# An antibody Fv against a Streptomycetaceae excisionase

The target was an excisionase from Streptomycetaceae, and the binder an antibody Fv.

Target sequence: MPKKPTQHEYLTLNEVLAETRISRSAFYRMRAKGLAPELVPLPSGHLRCTRAALDAWWAARGTTAA

Starting Fv: VH: QVQLVQSGAEVRKPGASVKVSCKASGDSFKDHYYSWVRQAPGQGLEWMGGIMAIFSEANYAQAFQGRVTITANESTSTAYMELSSLRSEDTAIYYCAREGEYSYYFAYWGAGTLVTVSS VL: DIQMTQSPSTLSASIGDRVTITCRASEGIKSFLAWYQQKPGKAPKLLIYKVSTLQSGAPSRFSGSGSGTDFTLTISSLQPDDFATYYCQQTYDDNYTFGGGTKLEIK

Predicted structure:
């Protein structure tokens, strides 16, 4: 049963780095070029990535291998 | 071998500011996240914030927001922490620390800088 | 902020004892948990990261376990070099926090 992507599931930056296995420096370089998963501030000011944004980022990589 | 070398001890009066430096060597400075952790006498560790040296993007602990400024100078491989509006409670050893390359833990530590705030 | 509560704050033990120190997070931190050892007058030293991964050079008598909110550090057979203060730390969110510390003393 496929789950609908939830727009409310948030990942911390460190969760994103762990899941993607991207180093912190590589992530920052990619973000400067618009190639990293998007981070948004919560009302608390903490930065988060939605599950939808991370899934879209994986899809944009153009591969299902793995 | 990675080394973090901190500036020497500082004495300040209440209301002043202090700026502590942390010079990194033995690895690429810009590719790492540098944090500042303080420890008051007889007390535990308190994370103050950190900076991703590439693009100088800093994050701050909520308790220090508005009083701490963390900066980095890539050309000298040095991170800085400036704490303003000092109070006697700010008397502590201030450590810089660096994350490991593939992990979210402080693998490397400076020796600490004692900052004493007294009237 | 995610608060980290360590217990006990002080623990007296003898060489050879099995020692367990606990750390509880105020909310789930998954596996983003590290342990540090600190001796008087020295900087903290990373001991364990990702809950259970031993840092290079750390003795194999140290182990970590737990998930979510509840974590433990265990020393299987206490040695003289192990008398120190131990801190847990979460790095789950962008406001890292330490536990209050556990001072391990000779009985």
């Amino acid at each position: 049963m496929p789950k609908k992507p939830t727009q409310h599931e948030y990942l911390t930056l460190n969760e994103v780095l762990a899941e993607t296995r991207i180093s912190r420096s590589a992530f920052y370089r990619m973000r400067a070029k618009g190639l990293a998963p998007e981070l948004v501030p919560l009302p608390s000011g903490h930065l988060r990535c939605t599950r939808a944004a991370l899934d879209a980022w994986w899809a944009a990589r153009g591969t299902t291998a793995a | 071998q990675v080394q973090l070398v901190q500036s020497g001890a500082e004495v300040r009066k209440p209301g002043a500011s202090v700026k502590v430096s942390c010079k990194a060597s033995g690895d690429s400075f810009k590719d790492h996240y540098y944090s500042w952790v303080r420890q008051a006498p007889g007390q535990g560790l308190e994370w103050m914030g950190g900076i991703m040296a590439i693009f100088s993007e800093a994050n701050y602990a909520q308790a220090f927001q508005g009083r701490v400024t963390i900066t980095a100078n890539e050309s000298t491989s040095t991170a800085y922490m400036e704490l303003s509006s000092l109070r006697s409670e700010d008397t502590a050893i201030y450590y810089c620390a660096r994350e490991g390359e593939y992990s979210y833990y402080f693998a490397y530590w400076g020796a600490g800088t004692l900052v004493t705030v007294s009237s | 902020d995610i608060q980290m509560t360590q217990s006990p704050s002080t623990l007296s033990a003898s060489i050879g004892d099995r020692v367990t120190i606990t750390c509880r997070a105020s909310e789930g931190i998954k596996s983003f948990l590290a342990w540090y050892q600190q001796k008087p007058g020295k900087a903290p030293k990373l001991l364990i990261y990702k809950v259970s991964t031993l840092q290079s050079g750390a003795p194999s008598r140290f182990s970590g376990s737990g998930s979510g909110t509840d974590f433990t550090l265990t020393i299987s057979s206490l040695q003289p070099d192990d008398f120190a203060t131990y801190y847990c730390q979460q790095t789950y969110d962008d406001n890292y926090t330490f536990g209050g510390g556990t001072k391990l003393e000779i009985k």

The site was largely helical, running from Asn14, Glu15, Leu17 and Ala18 to an arginine-rich stretch between Arg24 and Ala32, with nearby loop and strand residues at its margins. Numbering is sequential along each chain; H: and L: mark the binder's heavy and light chains, and unprefixed residues are the target's. All structures and binding outcomes here were computed, not measured.

## CDR-H3 and its neighbours

For H:Y104F/L:Y96D, the predicted verdict was a much poorer binder. H:Tyr104 had lain against Asn14, Leu17 and Ala18, hydrogen-bonding to the Ala18 backbone, while L:Tyr96 hydrogen-bonded to Asn14. Both hydroxyls were gone, and the mutant could not be placed reliably.

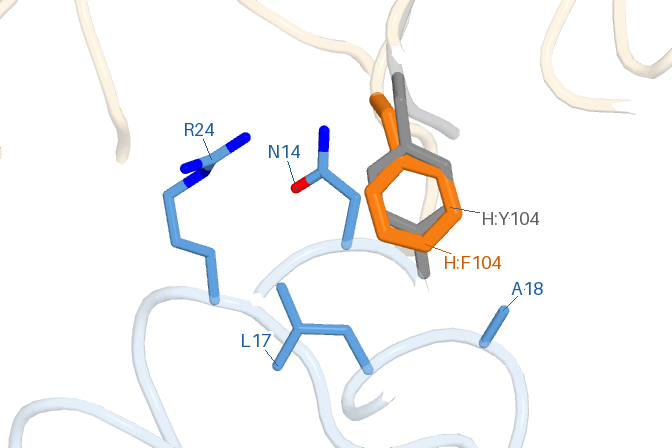
H:Y104F near Asn14, Leu17 and Ala18, with the old side chain gray, the new one orange and target residues blue. Dashes in these pictures mark polar contacts in a single prediction; the text counts only contacts that most of the models share.

With H:I54L/H:Y104T, predicted affinity worsened. H:Leu54 still lay against Arg29, but H:Thr104 reached only Asn14, and L:Lys30 lost its packing against Glu15. Threonine was probably too short to cover Leu17 and Ala18.

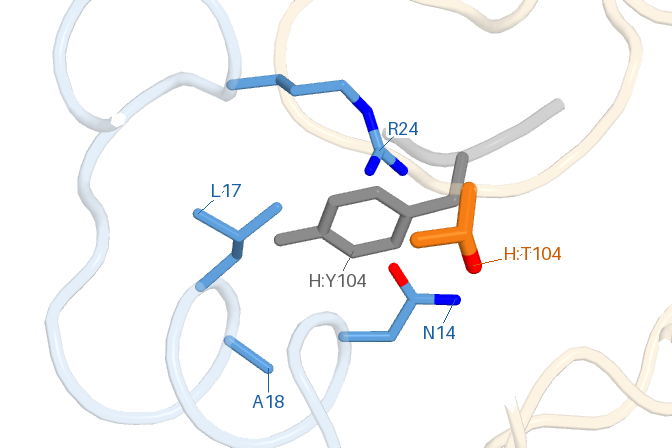
H:Y104T near Asn14, Leu17 and Ala18.

Relative to the starting design, H:K30S/H:E101T/H:Y104F/L:D94Y made the modelled interaction stronger, and this mutant became the current lead. H:Ser30 removed a positive charge near Arg29, plausibly easing repulsion. H:Phe104 kept the tyrosine's packing without its hydrogen bond, and H:Thr101 grazed Ser23 and Arg24. L:Tyr94 only brushed His46, giving up the aspartate's hydrogen bond to the Leu47 backbone, while L:Asp93 gained contact with Thr12. No single swap could take the credit.

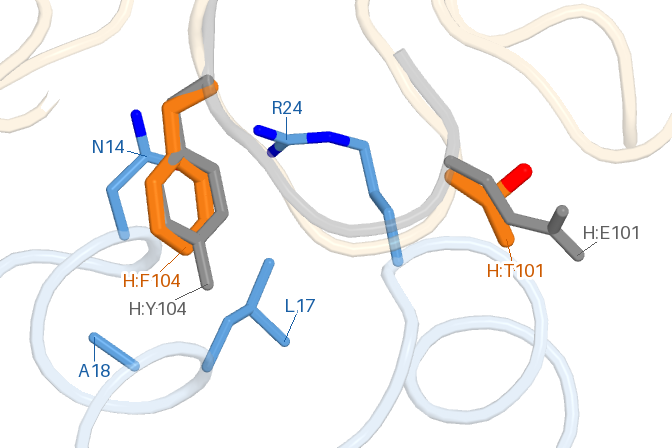
H:Y104F/H:E101T near Asn14, Leu17, Ala18 and Arg24.

H:D31N/H:T101R/H:F104T/L:Y94S appeared highly detrimental to predicted binding, and gave no dependable pose. It neutralised H:Asp31, the salt-bridge partner of Arg29, introduced a positive charge near Arg24, and removed the rings over Leu17 and beside His46. Several of these could have hurt.

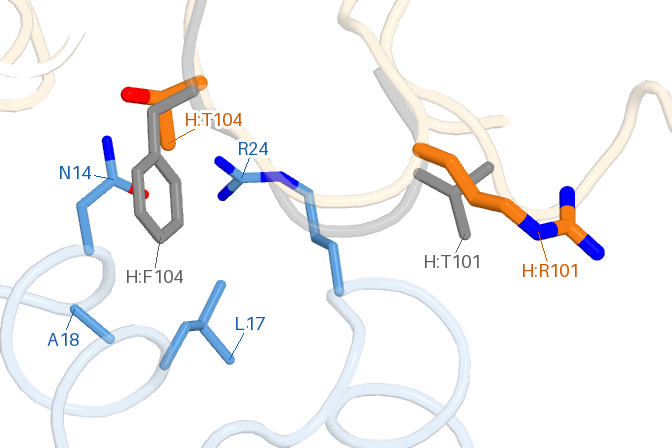
H:F104T/H:T101R overlaid on the lead's pose, near Leu17, Ala18 and Arg24.

## CDR-H2 and CDR-L3, on opposite flanks

Introducing H:E57W/L:Y92N was predicted to impair binding severely. H:Glu57 had rested against Tyr28 and paired with Arg31. L:Tyr92 had covered Thr12 and Glu15, hydrogen-bonding to the former through its backbone and to the latter through its side chain. With both flanks altered and no trustworthy pose, the cause stayed ambiguous.

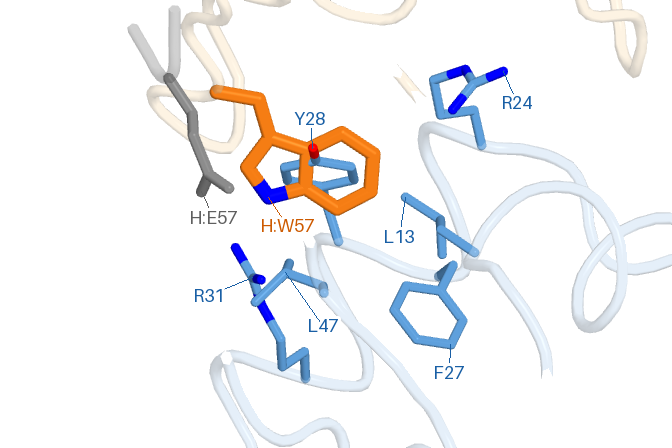
H:E57W overlaid on the lead's pose, near Tyr28 and Arg31.

Placed in the current lead, H:F55N/L:Y96D shifted predicted binding sharply for the worse. H:Phe55 had covered Tyr28 and Ala32, whereas asparagine only skimmed Tyr28. L:Asp96 lost the hydrogen bond to Asn14, and a new one from the H:Asp31 backbone to Ser25 did not compensate. Both mutants carrying L:Y96D had fared badly, suggesting that Asn14 needed the tyrosine's reach.

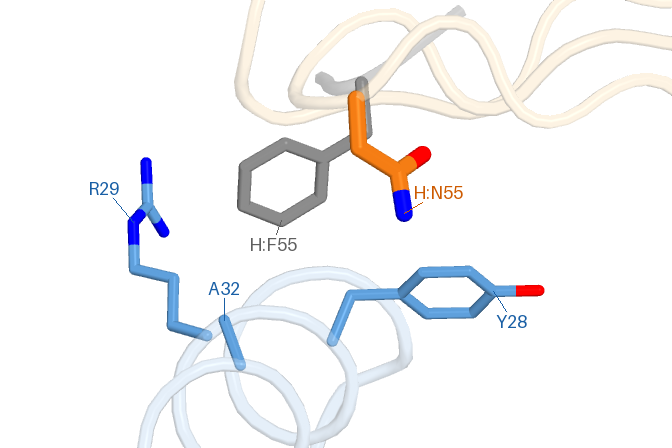
H:F55N near Tyr28, Arg29 and Ala32.

For H:Y33I/H:F55A/L:Y92F/L:D93S, the computed verdict was a greatly weakened binder, with no settled pose. The swaps removed rings lying against Arg24 and Tyr28, and the hydroxyl bonded to Glu15. They also removed L:Asp93, which in the lead touched Thr12 and His46 and formed a salt bridge with Arg48.

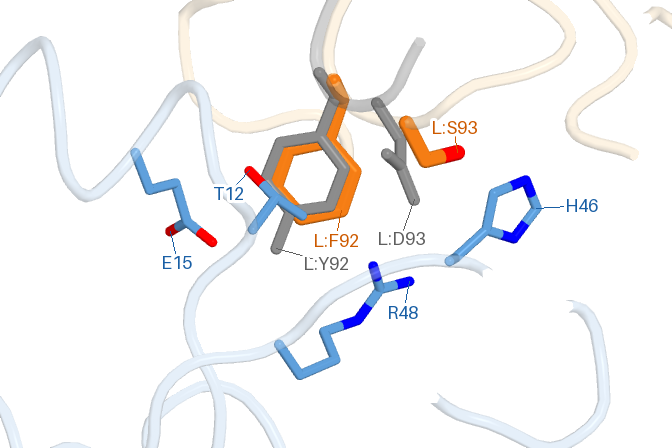
L:Y92F/L:D93S overlaid on the lead's pose, near Thr12, Glu15, His46 and Arg48.

With L:Y92P/L:D93I, predicted affinity fell steeply, and no convincing complex emerged. Proline may have distorted the backbone that hydrogen-bonded to Thr12, and isoleucine offered Arg48 no countercharge.

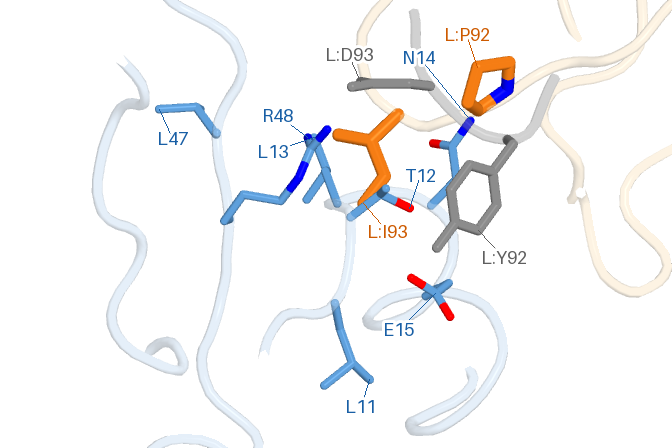
L:Y92P/L:D93I overlaid on the lead's pose, near Thr12, Glu15 and Arg48.

Against the current lead, L:Y92H/L:D93L made the modelled interaction far weaker. Histidine retained a ring at the position facing Thr12 and Glu15, yet the pose was again uncertain. Loss of the acid facing Arg48 was shared with the previous two mutants, although it never occurred alone.

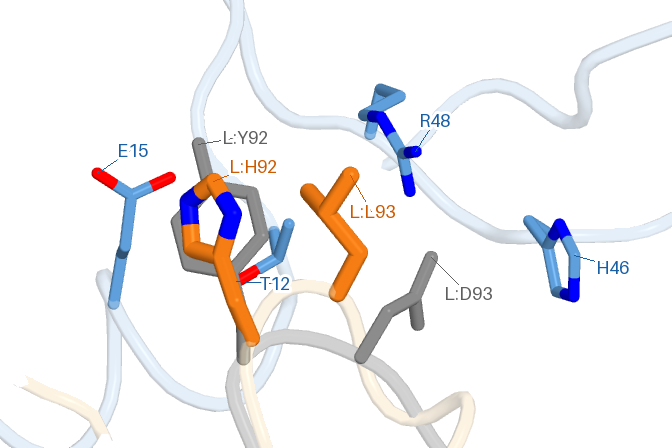
L:Y92H/L:D93L overlaid on the lead's pose, near Thr12, Glu15 and Arg48.

H:F55M/H:E57S appeared inconsequential for predicted binding, and was not carried forward. H:Met55 held Tyr28 but not Ala32, and H:Ser57 lost both Tyr28 and the Arg31 salt bridge. H:Ile54 picked up Ser25 and Tyr28, perhaps compensating. That salt bridge therefore looked dispensable, at least with Tyr28 still covered.

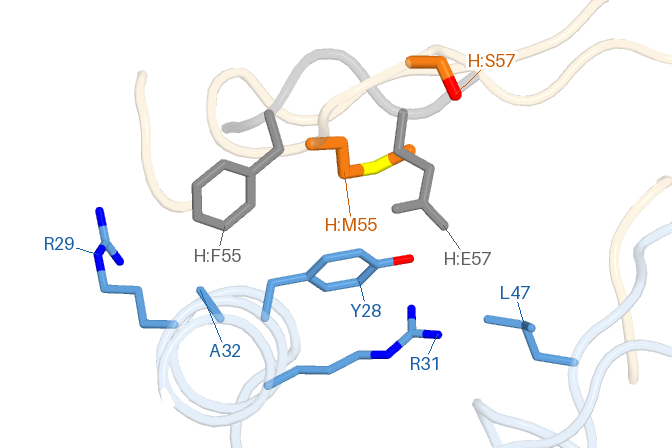
H:F55M/H:E57S near Tyr28, Arg31 and Ala32.

## The helical face and its bordering loops

When introduced, H:E57H/L:F32N greatly impaired predicted binding, leaving no reliable pose. L:Phe32 had spread across Asn14, Glu15 and Ala18, a surface that a small amide would cover poorly. Since serine had been tolerated in place of H:Glu57, the lost ring was a likelier culprit than the lost charge, though histidine's bulk may also have mattered.

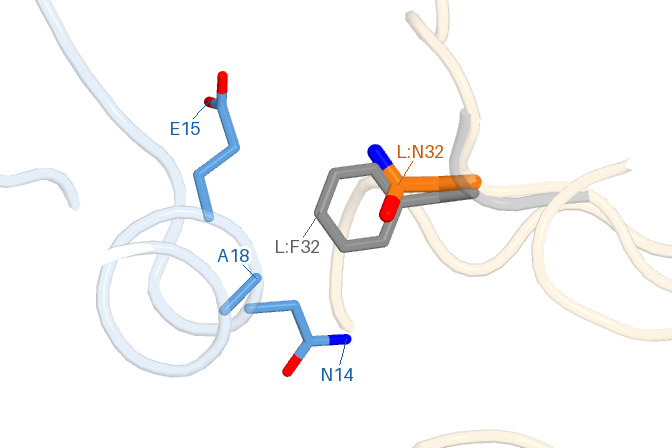
L:F32N overlaid on the lead's pose, near Asn14, Glu15 and Ala18.

H:E57L/H:T101K/H:Y102W/L:Y94F moved predicted binding in a strongly unfavorable direction. H:Tyr102 had sat against Ile22 and Ser23, but tryptophan only grazed Arg21 and Ile22, and H:Lys101 only brushed Ser23. H:Leu57 kept Tyr28 without Arg31, while L:Phe94 gained packing and a backbone hydrogen bond at His46. The pose shifted, possibly because added bulk and positive charge suited this basic surface poorly.

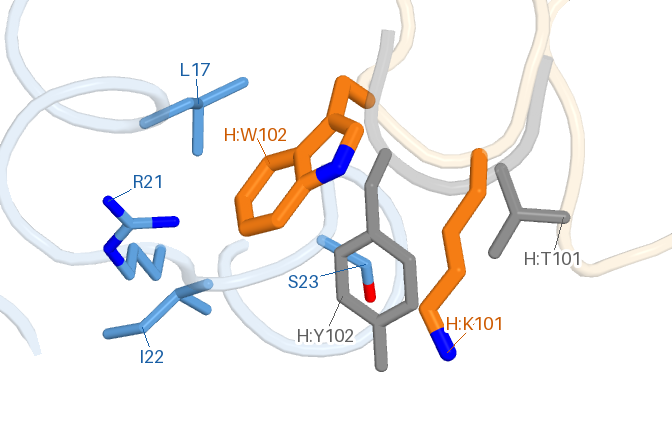
H:Y102W/H:T101K near Arg21, Ile22 and Ser23.

For L:Y92L/L:N95D, the predicted verdict was an improved binder, which became the current lead. L:Leu92 kept the backbone hydrogen bond to Thr12 and the packing against Thr12 and Glu15, so the tyrosine's hydroxyl was not essential. L:Asp95 lightly touched His46, where asparagine had made no steady contact, and L:Tyr94 gained a backbone hydrogen bond to His46. The loop may have seated better, through either swap or both.

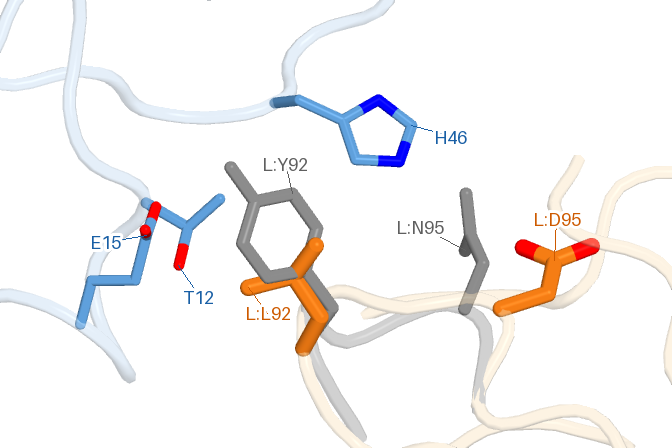
L:Y92L/L:N95D near Thr12, Glu15 and His46.

With H:Y33R/H:I54M, predicted affinity dropped markedly. H:Arg33 still lay against Arg24 and H:Met54 against Arg29, and H:Tyr102 lost Ile22. Such modest contact changes hardly explained the drop, but setting one arginine against another was probably repulsive.

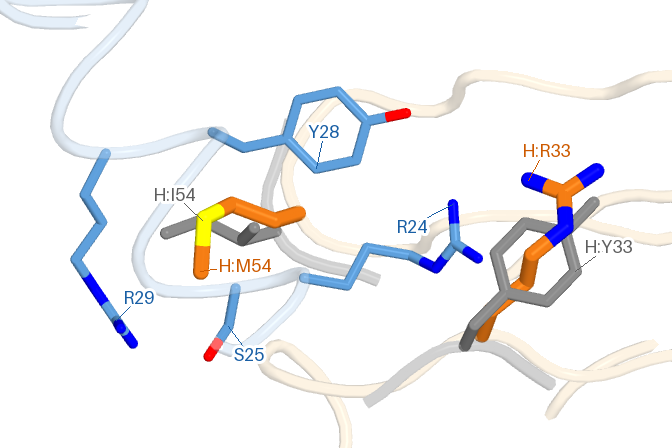
H:Y33R/H:I54M near Arg24 and Arg29.

Compared with the current lead, H:D31N/H:T101R/H:F104T/L:L92Y made the computed interaction much weaker, with no credible pose. Besides restoring tyrosine beside Thr12 and Glu15, it repeated three earlier heavy-chain swaps, this time with L:Tyr94 intact. That pointed to the shared trio: an acid lost at Arg29, a base added near Arg24 and a ring lost over Leu17.

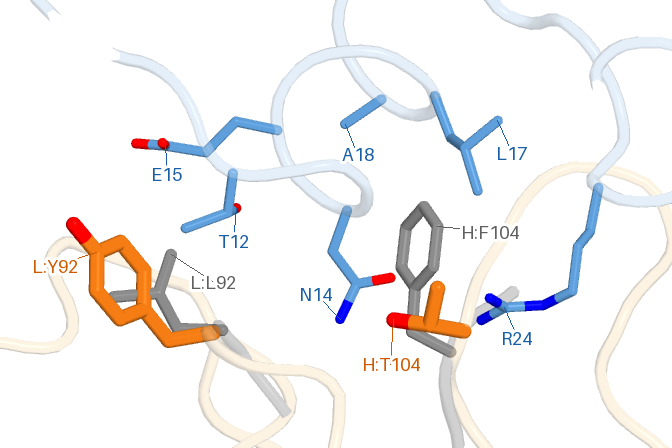
L:L92Y/H:F104T overlaid on the lead's pose, near Thr12, Glu15, Leu17 and Ala18.

H:F104N/L:D93G appeared very damaging to predicted binding. Like threonine before it, H:Asn104 reached only Asn14, while L:Gly93 lost the Arg48 salt bridge and scarcely met Thr12. The pose moved, and H:Tyr102, L:Lys30 and L:Leu92 lost packing against Ile22, Glu15 and Thr12 respectively, as though the replaced residues had anchored their neighbours.

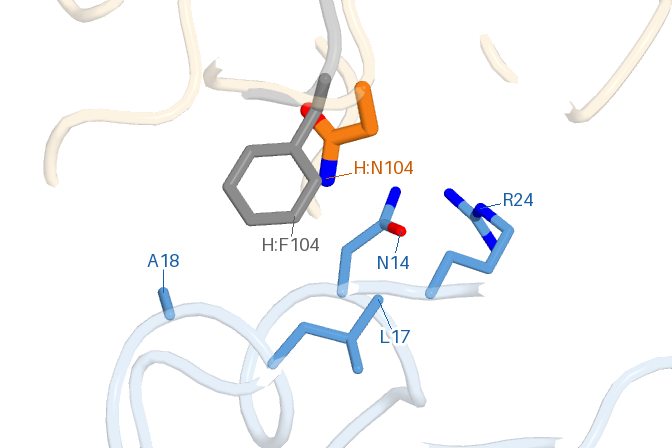
H:F104N near Asn14, Leu17 and Ala18.

Introducing H:E99F/H:F104M/L:K30G/L:F32Y was predicted to impair binding heavily. It removed the salt bridges from H:Glu99 to Arg24 and from L:Lys30 to Glu15, and altered both phenylalanines around Asn14 and Ala18. Without a dependable pose, the milder methionine and tyrosine swaps could not be judged separately.

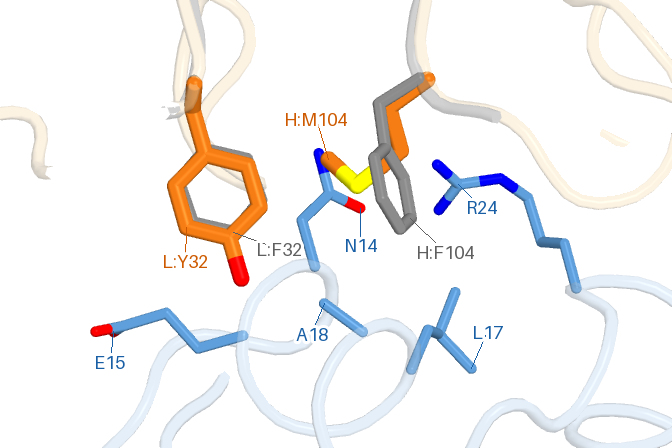
H:F104M/L:F32Y overlaid on the lead's pose, near Asn14, Glu15, Leu17 and Ala18.

## The whole interface

The best design carried H:K30S/H:E101T/H:Y104F/L:Y92L/L:D94Y/L:N95D. It was predicted to bind better than the start, with a moderately confident interface.

Final Fv: VH: QVQLVQSGAEVRKPGASVKVSCKASGDSFSDHYYSWVRQAPGQGLEWMGGIMAIFSEANYAQAFQGRVTITANESTSTAYMELSSLRSEDTAIYYCAREGTYSFYFAYWGAGTLVTVSS VL: DIQMTQSPSTLSASIGDRVTITCRASEGIKSFLAWYQQKPGKAPKLLIYKVSTLQSGAPSRFSGSGSGTDFTLTISSLQPDDFATYYCQQTLDYDYTFGGGTKLEIK

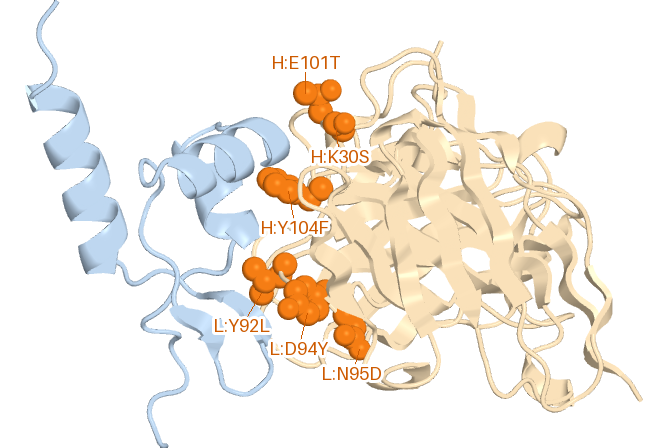
The final complex, with the target pale blue, the binder pale orange and side chains that differ from the start as orange spheres.

Because swaps always came in groups, individual preferences remained inferences. The predictions favored aromatic cover around Asn14 and Ala18, from H:Phe104, which also reached Leu17, and L:Phe32, with L:Tyr96 hydrogen-bonding to Asn14. They favored H:Tyr33 against Arg24, H:Tyr102 against Ile22 and Ser23, and a large hydrophobic side chain such as H:Phe55 on Tyr28. In CDR-L3, L:Leu92 sufficed over Thr12 and Glu15, with backbone hydrogen bonds fastening the loop to Thr12, Asn14 and His46.

They also favored complementary charges: H:Asp31 at Arg29, H:Glu99 at Arg24, L:Asp93 at Arg48 and L:Lys30 at Glu15, while H:Glu57 at Arg31 seemed negotiable. The changes to avoid, on these predictions, were removing the acid facing Arg48, replacing the interface's key rings with small polar side chains, and adding positive charge near Arg24 or Arg29.